# A nanobody against the serine-bearing helix of an acyl carrier protein

The most distinctive residue of this site is a serine at the start of a helix, in the Asp-Ser-Leu motif where acyl carrier proteins normally carry their phosphopantetheine arm. The target was an acyl carrier protein from Streptomycetaceae, and the binder was a 125-residue nanobody. All structures and outcomes were computed, with effects judged by comparing predicted interfaces, and nothing was measured.

Target sequence: MSATRSGVELSPERKAQVKEIVCEVLEVDPAEVLDSTLFIEELDADSLRTIEMLAGLERTLGIDLAEAPIEGMVNLDGVYAVVAESEAK

Starting nanobody: QVQLVETGGGLVQAGGSLRLSCAASGRPFSRLVMAWFRQAPGTEREFVALILKGPLIDYADSVKGRFVISRDNDKNMAYLQMNSLKSEDTAIYYCGAVSLSDFTPDSDGLDLFYWGQGTQVTVSS

Computed backbone of the complex, before any changes:
Amino acid sequence: MSATRSGVELSPERKAQVKEIVCEVLEVDPAEVLDSTLFIEELDADSLRTIEMLAGLERTLGIDLAEAPIEGMVNLDGVYAVVAESEAK
Amino acid sequence: QVQLVETGGGLVQAGGSLRLSCAASGRPFSRLVMAWFRQAPGTEREFVALILKGPLIDYADSVKGRFVISRDNDKNMAYLQMNSLKSEDTAIYYCGAVSLSDFTPDSDGLDLFYWGQGTQVTVSS
């Protein structure tokens, strides 16, 4: 029996890179953000911030996020998963 | 290279509706942030709406609740449904597009947009 799950988990260095980009876009102190902190409910993110986040990640990491599933990008853990899946491709 | 052609402008009475269409060429369309801007005489081009994909949509406060942006990736089209039109909506409406990786929060980011020729919308009292 095999569970459906994401491919490769990001390295700690890559997670730190992703967190820096996301926190810069959301204009929040990284020290105040947990991987589980909800972007919309706790940090007042909106659709524009989400698009900026995707743009920043694509530009900095050189990956294609235009067709990435975004429904789970509610916190940093979700962003890590989306980036990890995009890099595996 | 992206080319954009707007259609659907015209003269309409206040309270009426119009639907603008924007045909895009120069693939791939799915990678583009699509937007509508407008410009009245003597003003700068102002943001109206943008869309990357279905849930990722933003509107200017002045049109929220009245205008609906949408896109059809199979047809390489973006649309702006304009309802409850007011005389203040009179402007040339421009379809704009930018690659997602080139999208920035700065107002200077408009230099990276591709633009259509514009279509006139005139709302009479």

Residues are numbered sequentially along each chain, without an antibody numbering scheme. The site comprised the target's helix from that serine, S47, to R59, and its loop from D64 to I70. Every mutation was in the binder, and each variant was built from and compared with the incumbent, the best design up to that point.

## CDR3 and CDR1 along the helix

If P105V were made, binding would probably be about the same. In CDR3, P105 lay against the target's E52, and valine kept that contact while also reaching the target's L48. Another small, nonpolar side chain apparently served equally well, and the incumbent stayed.

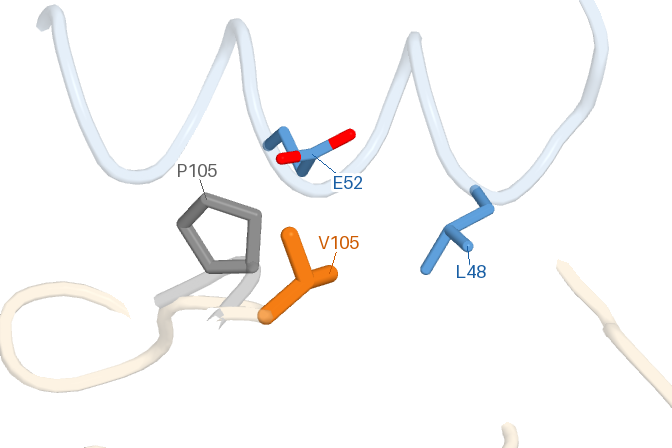
P105V beside the target's L48 and E52, with the old side chain gray, the new one orange and target residues blue. Each close-up shows one of several predicted models, with close polar atoms joined by dashes; the discussion ignores those that don't recur across predictions.

The R31K variant was set against the incumbent, and its predicted binding was comparable. Arginine in CDR1 formed salt bridges with the target's E58 and D64 and rested on A66. Lysine lost the E58 bridge, but the binder's S101 gained a backbone hydrogen bond to E58 and its F103 reached the target's A55. These changes may have balanced, and the mutation was not kept.

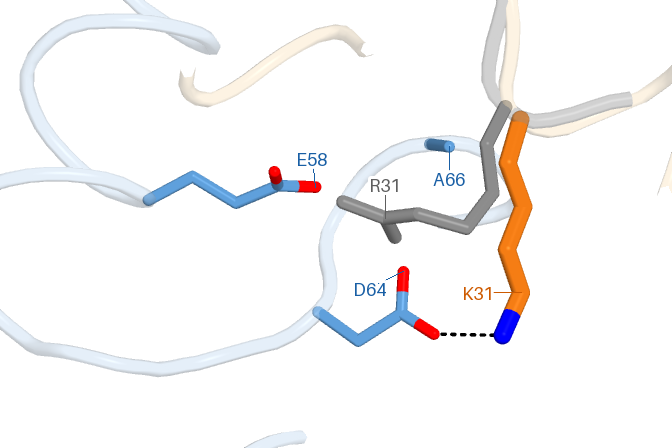
R31K with the target's E58, D64 and A66.

For F103V, the predicted consequence was much weaker binding. The CDR3 phenylalanine had covered the target's L48, I51 and E52, whereas valine touched A55 and made a backbone hydrogen bond to R59. The pose shifted, and despite some new packing, the binder lost hydrogen bonds to the target's S47 and E67. The broad ring probably helped to seat the nanobody on the helix.

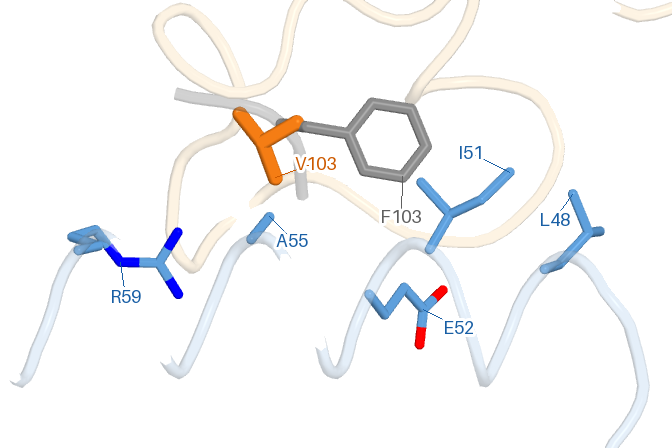
F103V with the target's L48, I51, E52, A55 and R59.

Our calculations indicated that L100Y disfavored complex formation. Like the CDR3 leucine, tyrosine packed against the target's L54, A55, E58 and A66, and it added hydrogen bonds to E58 and the A66 backbone. Other contacts appeared too, but the binder's P55 lost its bond to the target's S47, and F103 left the target's E52. The larger ring may have been accommodated at its neighbors' expense.

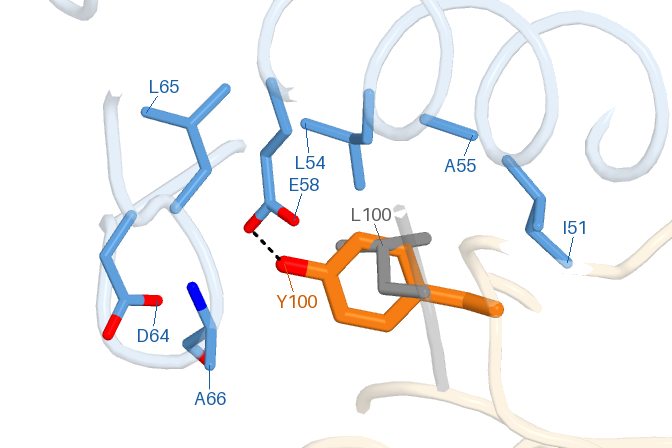
L100Y among the target's I51, L54, A55, E58 and D64 to A66.

## CDR2 and the target's serine and loop

If I57A were introduced, binding would probably improve. The backbone of I57 in CDR2 had been hydrogen-bonded to the target's S47, which alanine only grazed. In CDR3, however, S101 gained packing and a backbone hydrogen bond with the target's E58, and F103 reached the target's A55. Removing bulk may have let the binder settle better, although similar gains had not helped R31K. This variant became the incumbent.

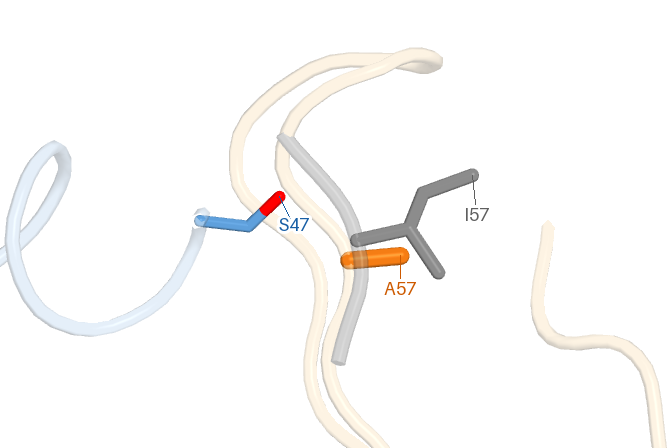
I57A next to the target's S47.

Set against this new incumbent, K53Q was predicted to bind far more poorly. The CDR2 lysine had donated hydrogen bonds to the backbone of the target's A66 and A68 and leaned on E67. The variant yielded no reliable complex, and since glutamine can also donate hydrogen bonds, the cause was unclear.

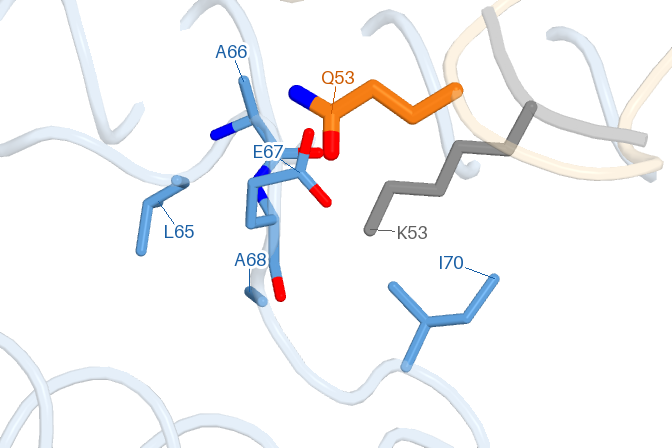
K53Q laid onto the earlier design's pose, with the target's L65 to A68 and I70.

With D58H, predicted binding worsened sharply. The CDR2 aspartate had packed against the target's L48, but with histidine the nanobody could not be placed with confidence. That modest contact did not explain so large a loss.

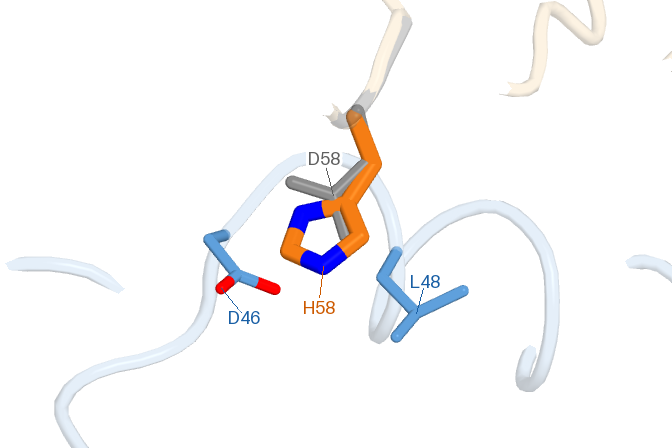
D58H laid onto the earlier design's pose, with the target's D46 and L48.

Our calculations indicated that K53R together with S107P strongly disfavored complex formation, leaving no dependable pose. Arginine kept the positive charge but brought a bulkier tip to the target's loop backbone. S107 in CDR3 had no stable contact with the target, though proline could have reshaped the binder's loop. Either might have been responsible.

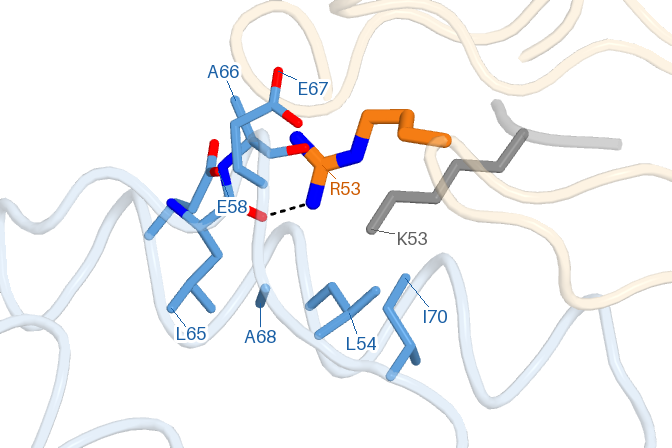
K53R with the target's L54, E58, L65 to A68 and I70.

If L56I and F103R were combined, binding would probably be severely compromised. L56 in CDR2 had nestled among the target's S47, T50, I51 and I70, while F103 covered the target's L48, I51, E52 and A55. No trustworthy complex emerged. Altered branching at one position and a charge on largely nonpolar surface at the other were both plausible causes.

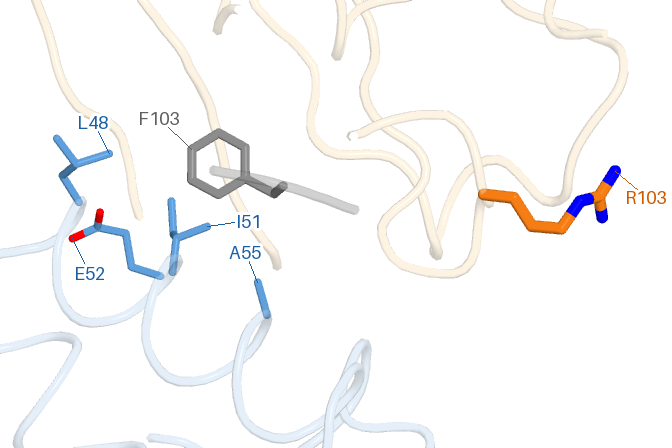
F103R laid onto the earlier design's pose, with the target's L48, I51, E52 and A55.

The K53N variant was compared with the incumbent, and its predicted binding was far inferior, with no settled pose. Asparagine is much shorter than lysine and may have been unable to reach the backbone of the target's A66 and A68.

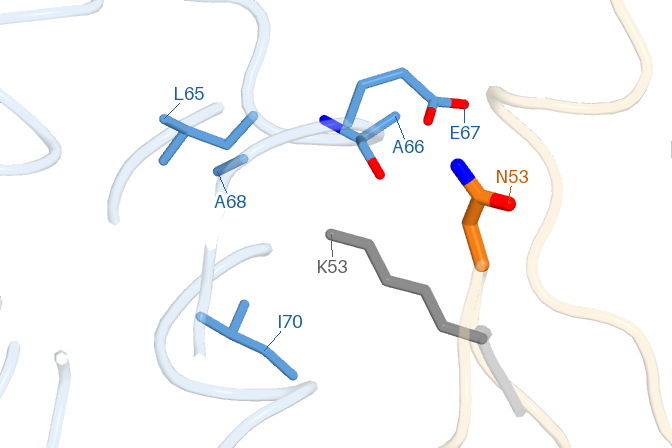
K53N laid onto the earlier design's pose, with the target's L65 to A68 and I70.

When V33M accompanied K53N, predicted binding again fell steeply. V33 in CDR1 had only brushed the target's I51, and the longer methionine did not restore a credible complex. Because K53N alone had done as badly, the effect of methionine itself remained unknown.

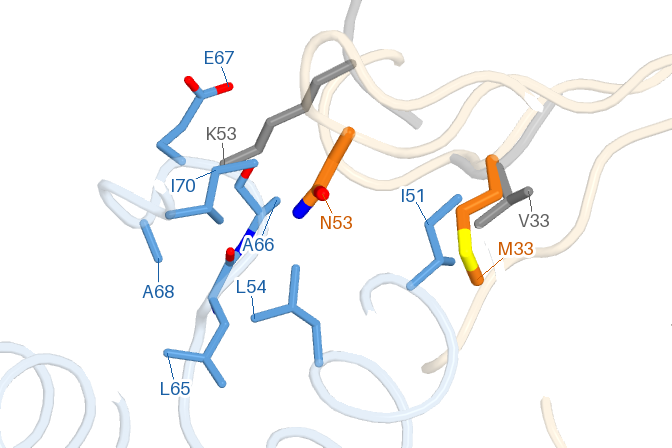
K53N and V33M laid onto the earlier design's pose, with the target's I51, L54, L65 to A68 and I70.

Our calculations indicated that K53Q together with D58H favored complex formation. Glutamine kept both hydrogen bonds to the backbone of the target's A66 and A68, though it no longer leaned on E67. Histidine packed against the target's L48 as aspartate had, and the binder's L52 gained contact with the target's A66.

Each mutation had been very damaging alone, so the gain belonged to the pair. Removing a positive and a negative charge together roughly preserved the net charge of CDR2, which may have mattered, but the contacts did not explain the interdependence. Both mutations joined I57A in the new incumbent.

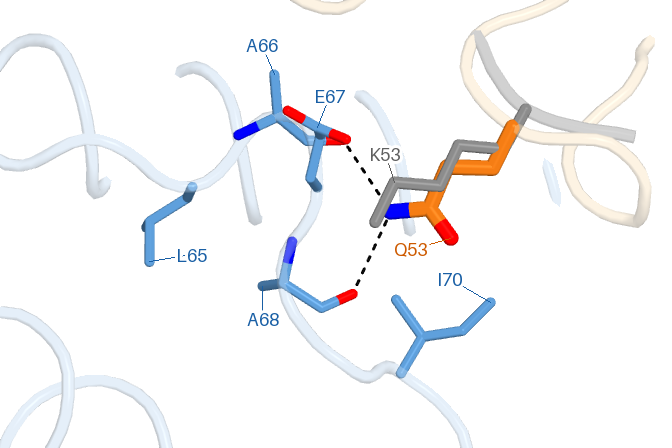
K53Q with the target's L65 to A68 and I70.

## The flanks of the helix and the loop

If P105N were made in this incumbent, binding would probably be badly compromised. Proline now rested on the target's L48 and E52, and asparagine gave no convincing pose. Since valine had been tolerated earlier, the position seemed to need nonpolar character more than the proline ring itself.

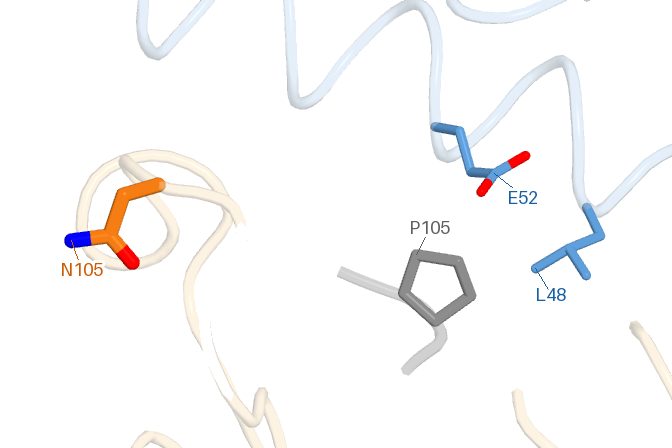
P105N laid onto the earlier design's pose, with the target's L48 and E52.

The variant carrying Q53W and F113D was predicted to be far inferior to the incumbent. Tryptophan spread over the target's L54, L65 to A68 and I70, but lacked glutamine's hydrogen bonds to the backbone. The binder's S30 also lost the target's E67, and its L52 lost A66. Wider packing may have been a poor substitute for those bonds. Position 113 in CDR3 had no lasting target contact in either form, but an indirect effect could not be excluded.

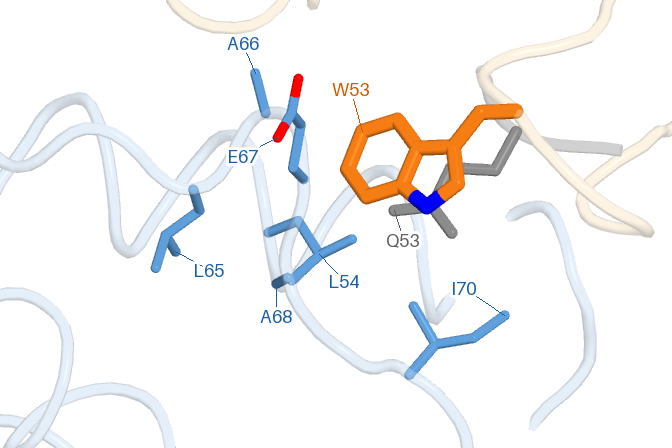
Q53W with the target's L54, L65 to A68 and I70.

For P55L with L112M, the computed consequence was weaker binding. Leucine retained the CDR2 proline's contact with the target's I70 but lost its backbone hydrogen bond to S47. The binder's L52 also lost the target's A66, and S101 lost its bond to the target's E58. Position 112 in CDR3 had no consistent contact before or after. Proline may have held CDR2 in a useful shape, although its role was not isolated.

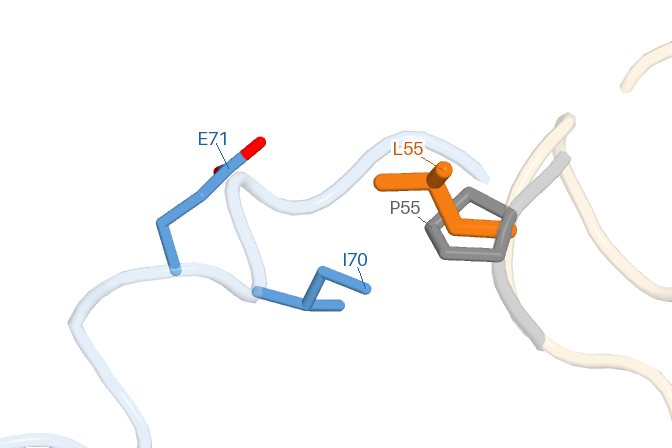
P55L beside the target's I70 and E71.

Our calculations indicated that R31K with S107P was about neutral toward complex formation. Arginine and lysine each bridged to the target's D64 and packed against A66, so either cation appeared adequate. Position 107 still made no regular contact, and the tolerance of proline here suggested that K53R had caused the earlier pair's loss. The incumbent was retained.

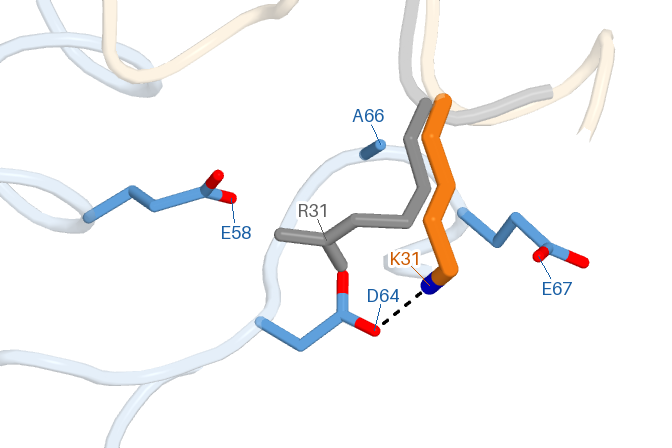
R31K with the target's E58, D64, A66 and E67.

If T104W were introduced, binding would probably be greatly compromised. T104 had no persistent target contact, yet the variant could not be positioned reliably. Lost contacts could not account for this, but tryptophan may have crowded the helix or distorted CDR3 beside F103.

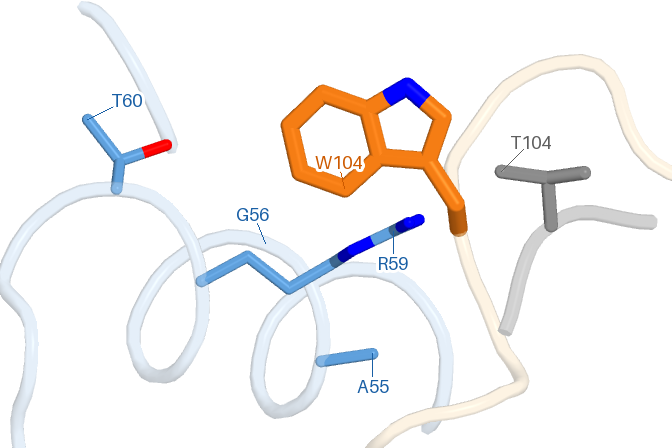
T104W with the target's A55, G56, R59 and T60.

## The interface as a whole

The best design carried K53Q, I57A and D58H, all in CDR2. It was predicted to bind far better than the starting nanobody, with a confidently modelled interface.

Final nanobody: QVQLVETGGGLVQAGGSLRLSCAASGRPFSRLVMAWFRQAPGTEREFVALILQGPLAHYADSVKGRFVISRDNDKNMAYLQMNSLKSEDTAIYYCGAVSLSDFTPDSDGLDLFYWGQGTQVTVSS

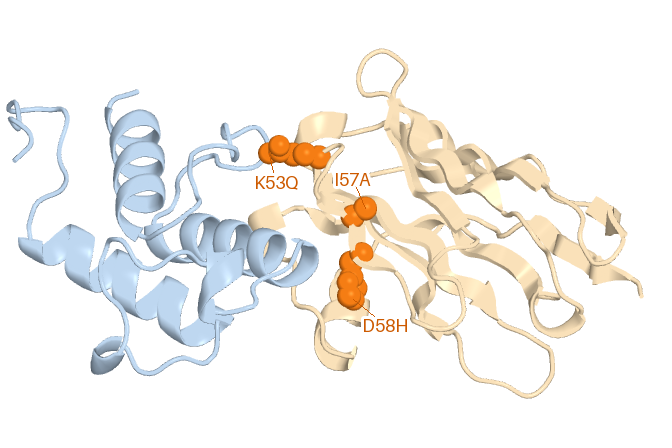
The final complex, with the target pale blue, the binder pale orange and side chains that differ from the start as orange spheres.

Along the target's helix, the predictions favored nonpolar binder side chains: a broad ring at 103 over L48, I51 and A55, leucine at 100 against L54 and A55, and proline or valine at 105 beside L48 and E52. The binder's L50, L52 and L56 completed this packing, while its P55 and S101 supplied backbone hydrogen bonds at opposite ends of the helix. A small residue was preferred at binder position 57.

Toward the target's loop, they favored a slender hydrogen-bond donor at binder position 53, long enough to reach the A66 and A68 backbone. Lysine served with the binder's D58, and glutamine served better with H58. Either arginine or lysine at 31 suited the target's D64, while the binder's S30 bonded to E67.

They argued against changing only one of binder positions 53 and 58, shrinking 103, placing asparagine at 53 or 105, and adding aromatic bulk at 100 or 104. Tryptophan at 53, leucine at 55 and arginine at 53 or 103 also appeared best avoided, although these were tested only alongside other mutations.